# A nanobody against a bacterial DUF4242 domain-containing protein

The starting design is a 115-residue nanobody that meets its target, a bacterial DUF4242 domain-containing protein, with all three of its CDR loops.

Target sequence: MARIYQTRDMGMADIRAALVDHPGEADLCVRRVGSWGLADGDARWYICTNRQDAQVCVWFGSRGMAEVKICFVSDYTQAGWKTAHRLRGRFSR

Starting binder: QLQLVESGGGLVQAGGSMRLSCAASRNIHVFSLGWHRQAPGKQRELVAKIGFSSTEYADSVKGRFTISRDNTKNTVYLQMNSLKVEDTAVYYCAAKDLILDDDYWGQGTQVTVSS

This is the structural model for those sequences.
Amino acid sequence: MARIYQTRDMGMADIRAALVDHPGEADLCVRRVGSWGLADGDARWYICTNRQDAQVCVWFGSRGMAEVKICFVSDYTQAGWKTAHRLRGRFSR
Amino acid sequence: QLQLVESGGGLVQAGGSMRLSCAASRNIHVFSLGWHRQAPGKQRELVAKIGFSSTEYADSVKGRFTISRDNTKNTVYLQMNSLKVEDTAVYYCAAKDLILDDDYWGQGTQVTVSS
Repeated sequence: MARIYQTRDMGMADIRAALVDHPGEADLCVRRVGSWGLADGDARWYICTNRQDAQVCVWFGSRGMAEVKICFVSDYTQAGWKTAHRLRGRFSR
Repeated sequence: QLQLVESGGGLVQAGGSMRLSCAASRNIHVFSLGWHRQAPGKQRELVAKIGFSSTEYADSVKGRFTISRDNTKNTVYLQMNSLKVEDTAVYYCAAKDLILDDDYWGQGTQVTVSS
């Protein structure tokens, strides 16, 4: 399940990410979900307010510092990896 | 918590130009940003918004106004050219946190365009 905590400290991050506007720019298109039970796979994220509830801590910053580009999408059918990527499986364990 | 502070407003003659700035209290890498305005006796309206590279403008300002952002300075700008009396309003900086889905507003800066 992709239970995600945003950290503002890059040194605390498991993954460094950058947000992009369009699916064509992204490595991974993500649908945010409003309940824990819907947070399935790498591309469905539940945003945790407490670090202890999260599986993965993500830092968001510049593209130059990021290892993955993320685009948020509203449609489940658009969610998913756009490229073969070394981080596949890393959000959802 | 994000604080937004607008600056650069004032009095300008019609046909003139002005640039507004909005300083954010922390990095803006997860924020969509924009400018809204409210003229006396009217409802607040969207003027321009900027994602990470995309922009959107109200029809009344297209071709005259340009929004931009500088993430290294935590600042968003509105360049306003060919100003009209109808552009007179209080201009508000706005930000949406795309992770937490929260909205933030500045206190506003007055722009007055005289004929």

Numbering runs sequentially along each chain and follows no antibody scheme. In CDR1, His29 and Val30 cover target Gly61, Ser62, Leu19 and Phe60, while binder Arg26 lies against the similarly charged target Arg8. CDR2 residues 52 to 54 hydrogen-bond to Asp21 in a target loop. In CDR3, Leu98 and Ile99 rest on the target's strands and form backbone hydrogen bonds with its Arg32.

Every structure and binding effect described here is a computational prediction, not a measurement. Each candidate carries substitutions in the current lead, the best binder so far.

## 1. D101Y

Binder Asp101, in CDR3, only grazes target Arg32. With tyrosine here, the candidate ranks level with the starting design, which remains the current lead. Tyr101 lies against Arg32 and hydrogen-bonds to it, but this may merely compensate for the lost charge attraction.

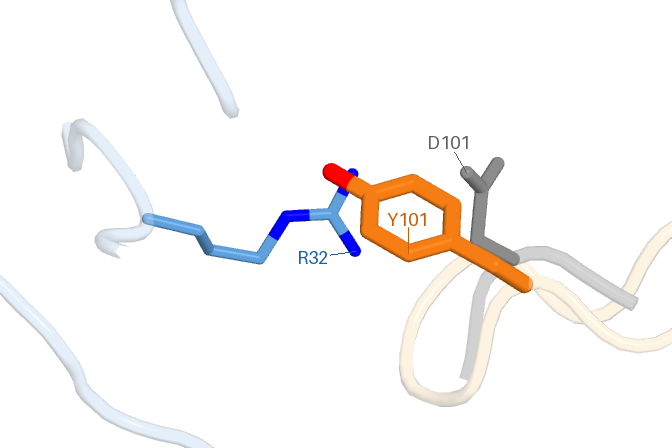
D101Y beside target Arg32, with the old side chain gray, the new one orange and the target blue. Here and below, any dashes link polar atoms that lie close in one sampled model; a bond that most other predictions lack is treated as absent in the text.

## 2. I99Y

Binder Ile99 nestles among the target's strand residues Gln6, Ile47, Phe60 and Phe72. Tyrosine is predicted to weaken binding greatly. The model cannot place the candidate reliably, perhaps because a large ring with a polar tip does not fit this mostly hydrophobic patch.

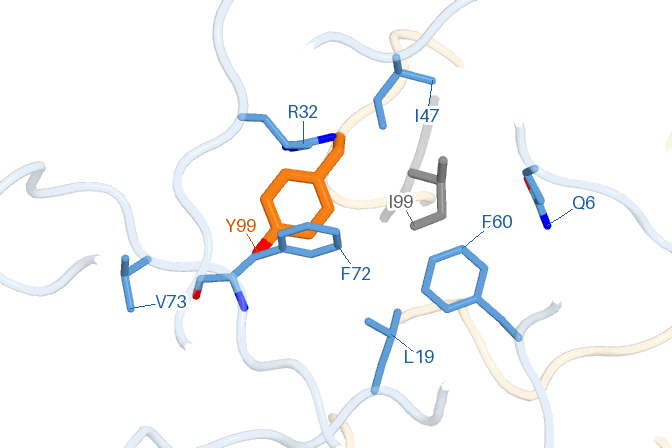
I99Y laid onto the earlier pose, among target Gln6, Ile47, Phe60 and Phe72.

## 3. L98E

In CDR3, Leu98 touches target Leu19 and forms a backbone hydrogen bond with target Arg32. Glutamate leaves the ranking about the same. The hydrogen bond survives, while the Leu19 contact disappears, as does that between binder Ile99 and target Gln6. The backbone seems to matter more here than the side chain.

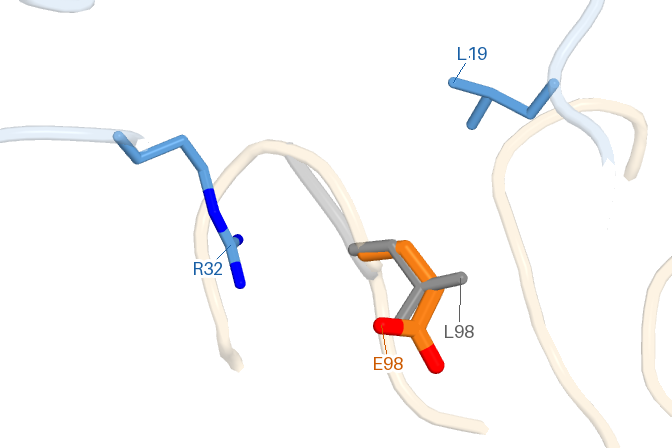
L98E with target Leu19 and Arg32.

## 4. V30A

Binder Val30 rests against target Leu19 and Phe60. Shortened to alanine, it gives a candidate that scores alongside the current lead. Ala30 only brushes those residues and target Gln6, suggesting that valine's contacts contribute little.

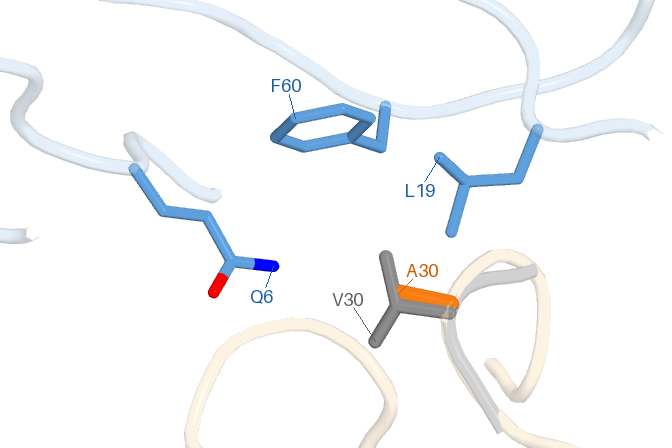
V30A near target Gln6, Leu19 and Phe60.

## 5. H29N + F52T

Binder His29 covers target Gly61 and Ser62, and binder Phe52 lies along target Leu19, Val20 and Asp21. Replacing both makes no clear difference to the rank.

Asn29 makes only faint contact. Thr52 keeps the Leu19 contact and the backbone bond to Asp21, and adds its own hydrogen bond to that aspartate as binder Ser53 loses one. Binder Ile99 trades target Gln6 for Leu19. These gains and losses may cancel.

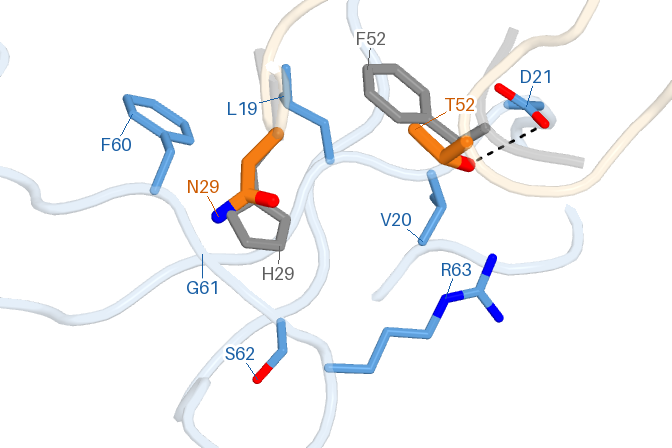
H29N + F52T with target Leu19, Val20, Asp21, Gly61 and Ser62.

## 6. S53K

Binder Ser53 makes backbone and side-chain hydrogen bonds with target Asp21. By the model, the lysine candidate is about as likely to bind as the current lead. Lys53 keeps only the backbone bond and approaches the positive target Arg63. Its flexibility may soften the expected repulsion.

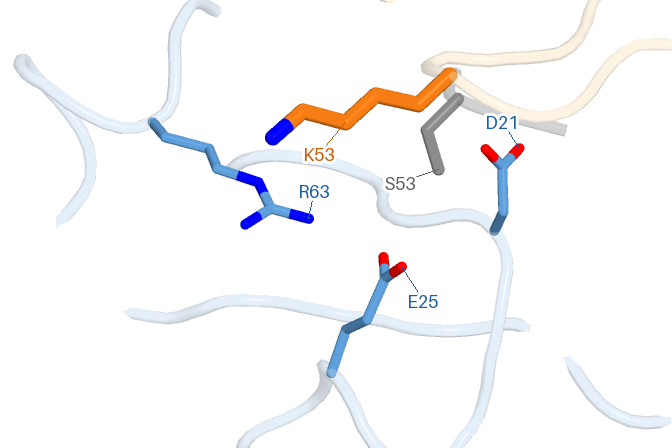
S53K near target Asp21, Glu25 and Arg63.

## 7. G51D + S54Y

In CDR2, Gly51 scarcely reaches target Asp21, whereas Ser54 sits against it and makes a backbone hydrogen bond. The double substitution ranks far lower, with no dependable binding geometry. A new carboxylate beside Asp21 could be repelled, although the effects of the two substitutions cannot be separated.

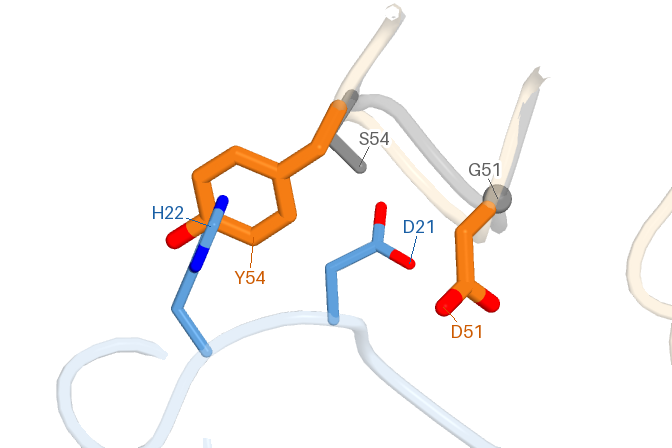
G51D + S54Y superimposed on the earlier pose, beside target Asp21 and His22.

## 8. H29L + I99E

This candidate alters binder His29, over target Gly61 and Ser62, and binder Ile99, in the hydrophobic patch. It scores far below the current lead, and its placement is uncertain. The cost of burying glutamate's charge is a likely cause, though Leu29 may contribute.

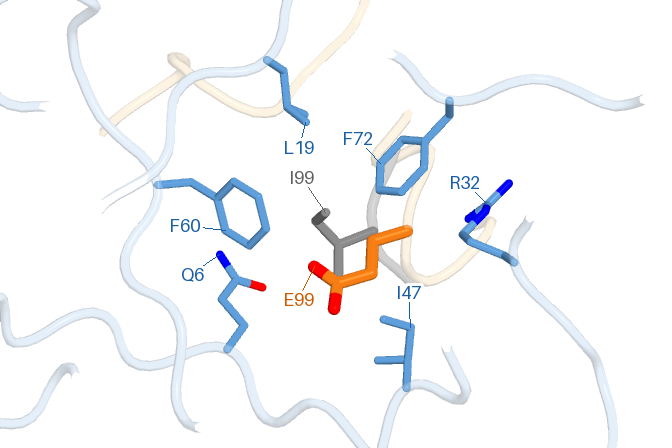
I99E overlaid on the earlier pose, facing target Ile47, Phe60 and Phe72.

## 9. S53Y

Tyrosine replaces binder Ser53, a hydrogen-bond partner of target Asp21. The substitution is predicted to weaken binding. Tyr53 keeps the backbone bond and leans on target Arg63, but serine's side-chain bond is gone, and binder Ile99 leaves target Gln6. Lysine gives up the same bond without penalty, so the rigid ring's bulk is the more plausible problem.

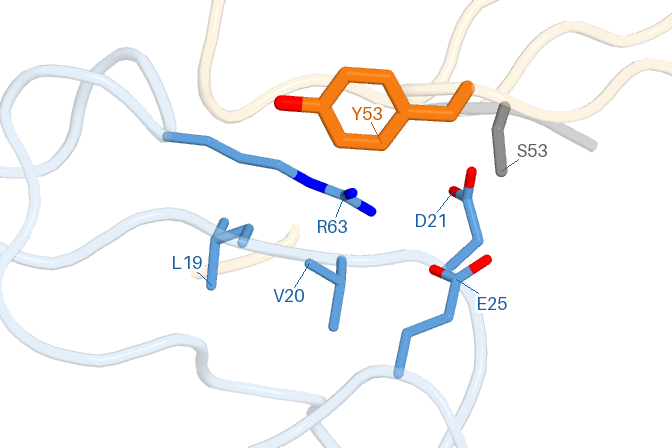
S53Y with target Asp21, Glu25 and Arg63.

## 10. G51R

Binder Gly51, at the fringe of target Asp21, becomes arginine. The candidate ranks worse. Arg51 does form a salt bridge with Asp21, but binder Phe52 and Ser53 lose their hydrogen bonds to that residue. Making room for the long side chain apparently disturbs a network worth more than the new charge pair.

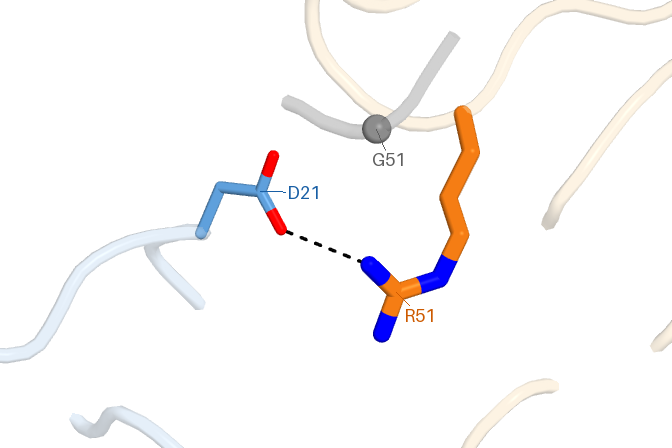
G51R beside target Asp21.

## 11. S54R

Binder Ser54 lies against target Asp21, held by a backbone hydrogen bond. Arginine ranks neither clearly higher nor lower. Both interactions persist, although binder Ile99 loses touch with target Gln6. No salt bridge appears, which may explain why the added charge brings no benefit.

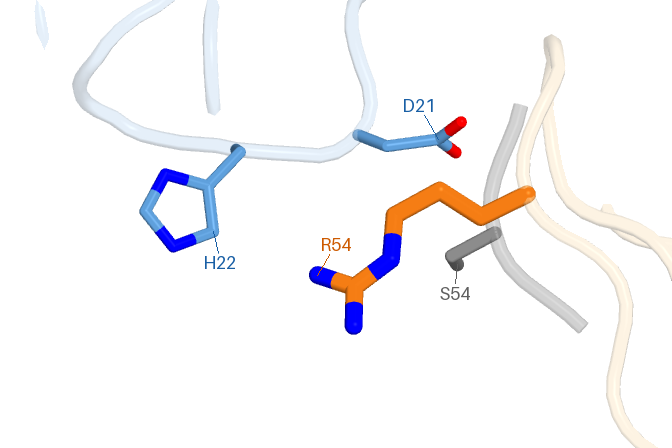
S54R next to target Asp21 and His22.

## 12. G51P

Proline takes the place of binder Gly51, whose contact with target Asp21 is marginal. The model finds this candidate far less likely to bind and gives it no trustworthy position. Proline restricts the backbone and removes its amide hydrogen. Together with the other substitutions here, this suggests that CDR2 needs glycine's small size or flexibility.

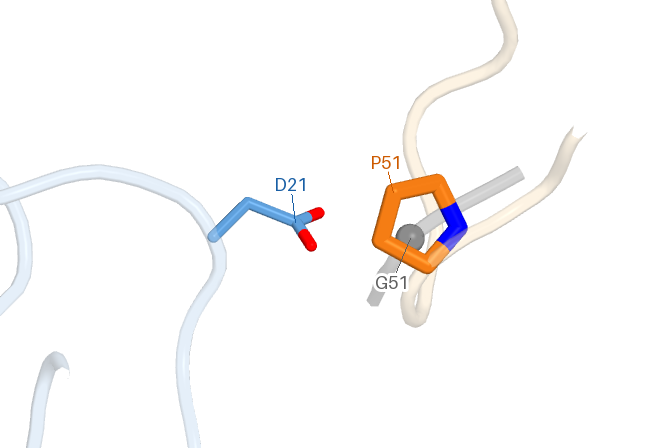
G51P near target Asp21.

## 13. F52R

Binder Phe52 spans target Leu19, Val20 and Asp21. With arginine, the candidate scores far below the current lead, and no reliable complex emerges. Threonine is tolerated in candidate 5, so a ring seems dispensable. A long, charged side chain probably suits the nonpolar Leu19 and Val20 poorly.

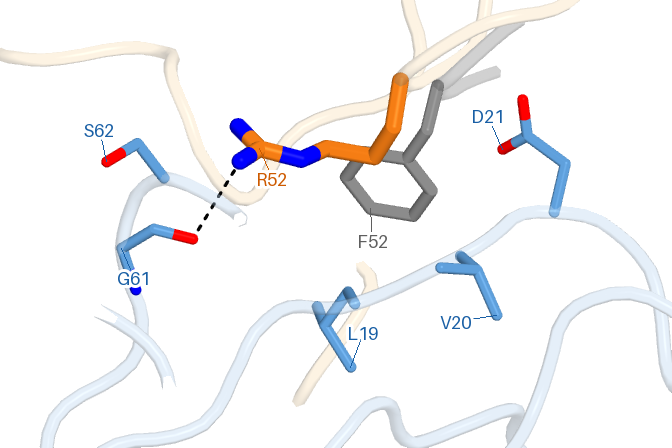
F52R with target Leu19, Val20 and Asp21.

## 14. H29F + L98M

Binder His29 sits on target Gly61 and Ser62, while binder Leu98 meets target Leu19 and Arg32. The pair ranks higher and becomes the current lead, so both substitutions carry forward.

Phe29 covers the same loop residues. Met98 retains the backbone bond to Arg32 but releases Leu19, which binder Ile99 now touches instead of target Gln6. A less polar ring at 29 may be easier to bury, but neither substitution is tested alone, and the contacts do not clearly explain the gain.

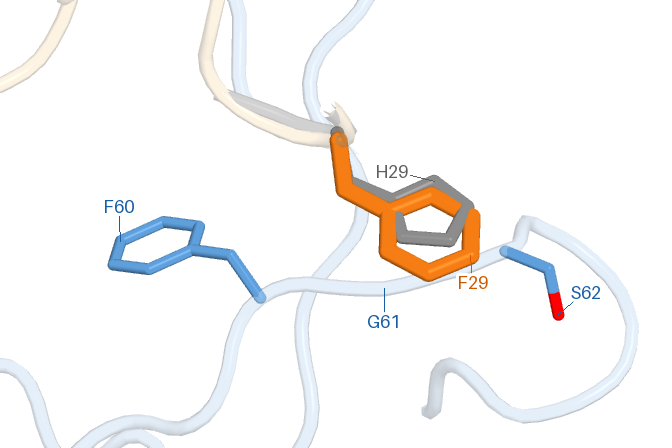
H29F against target Phe60, Gly61 and Ser62.

## 15. S54G + I99E

In the current lead, Ser54 hydrogen-bonds to target Asp21, and Ile99 contacts target Leu19, Ile47, Phe60 and Phe72. Together these substitutions are predicted to weaken binding severely, leaving no credible pose. Glu99 is shared with candidate 8, which again points toward buried charge, although glycine could also loosen CDR2.

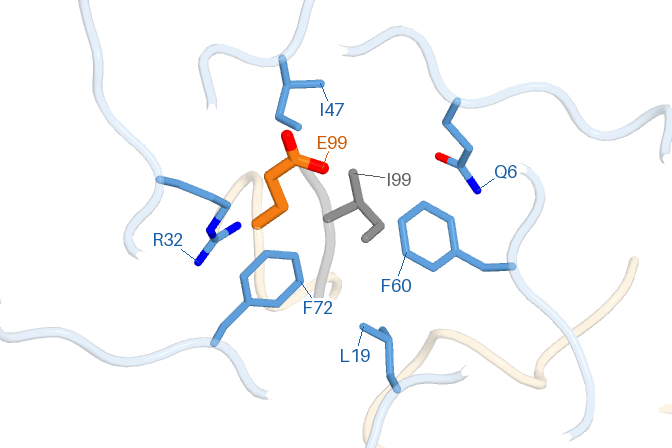
I99E placed on the earlier pose, amid target Leu19, Ile47, Phe60 and Phe72.

## 16. I99L

Binder Ile99, seated in the hydrophobic patch with a backbone bond to target Arg32, changes to its isomer leucine. This is predicted to strengthen binding, and the candidate becomes the current lead.

Leu99 keeps that bond and the contacts with target Ile47, Phe60 and Phe72, and reaches Gln6 in place of Leu19. Nearby, binder Phe29 gains contact with Phe60, and binder Leu100 with Ile47. Moving the side chain's branch outward probably lets both loops settle more closely.

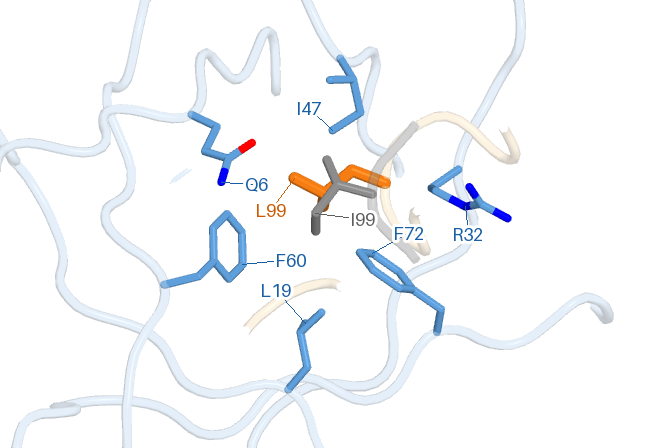
I99L among target Gln6, Ile47, Phe60 and Phe72.

## 17. F29A + D101I

Binder Phe29 now covers target Phe60, Gly61 and Ser62, and binder Asp101 forms a salt bridge with target Arg32. The rank holds about steady when both are replaced, so the current lead stays.

Ala29 just skims target Leu19 and Phe60. Ile101 rests against Arg32, to which binder Leu99 loses its backbone bond, while binder Ser53 gains a bond to the backbone of target Asp21. The contacts do not readily explain why the losses cost so little.

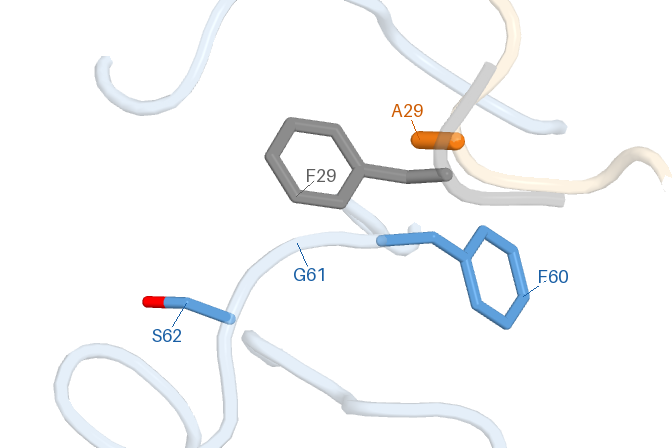
F29A with target Phe60, Gly61 and Ser62.

## 18. F29K + V30I

In CDR1, Phe29 lies over target residues 60 to 62, and Val30 touches target Leu19 and Phe60. This candidate ranks lower and is not kept.

Lys29 makes only glancing contact with target Trp59 and Phe60, while Ile30 adds target Gln6 to valine's partners. Binder Arg26 and Phe52 lose contact with target Arg8 and Val20, respectively. Since candidate 17 tolerates removal of the ring, lysine's charge or isoleucine's extra bulk may be responsible.

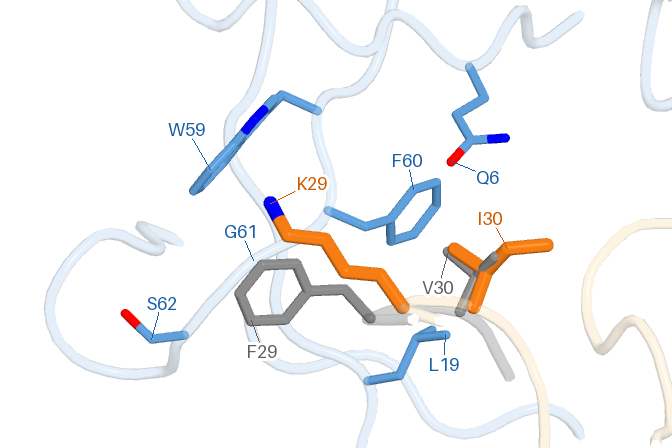
F29K + V30I near target Gln6, Leu19, Trp59 and Phe60.

## The final design and what the target wants

The best design is candidate 16, carrying H29F + L98M + I99L. It ranks far above the starting design, and its interface is predicted with confidence.

Final binder: QLQLVESGGGLVQAGGSMRLSCAASRNIFVFSLGWHRQAPGKQRELVAKIGFSSTEYADSVKGRFTISRDNTKNTVYLQMNSLKVEDTAVYYCAAKDMLLDDDYWGQGTQVTVSS

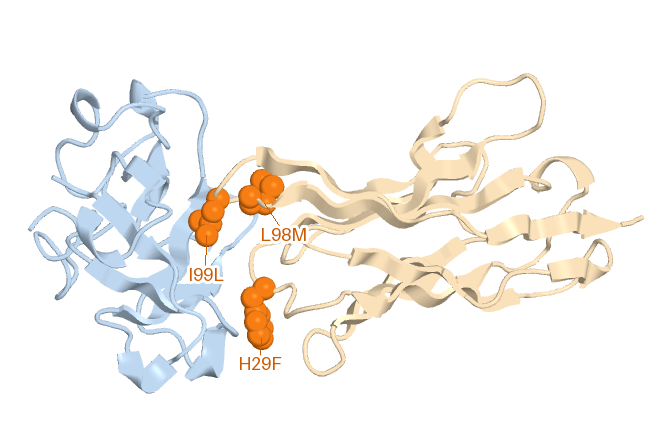
The final complex, with the target pale blue, the binder pale orange and the side chains changed by H29F + L98M + I99L as orange spheres.

The predictions favor a binder anchored at two sites. One is the target's patch of Ile47, Phe60 and Phe72, which suits a branched aliphatic side chain at binder position 99, leucine more than isoleucine. Backbone bonds from binder positions 98 and 99 to target Arg32 accompany it. The other is target Asp21, held by hydrogen bonds from binder residues 52 to 54. Here the predictions favor glycine at 51 and an uncharged residue such as phenylalanine at 52, with serine suitable at 53 and 54.

Binder Phe29 and Met98 are favored as a pair, while positions 30, 98 and 101 tolerate quite different side chains. The predictions argue against tyrosine at 53 or 99, arginine at 52 and replacing Gly51, and, from paired substitutions only, against glutamate at 99 and F29K + V30I. A new salt bridge appears to be a poor trade if it disrupts the hydrogen bonds around target Asp21.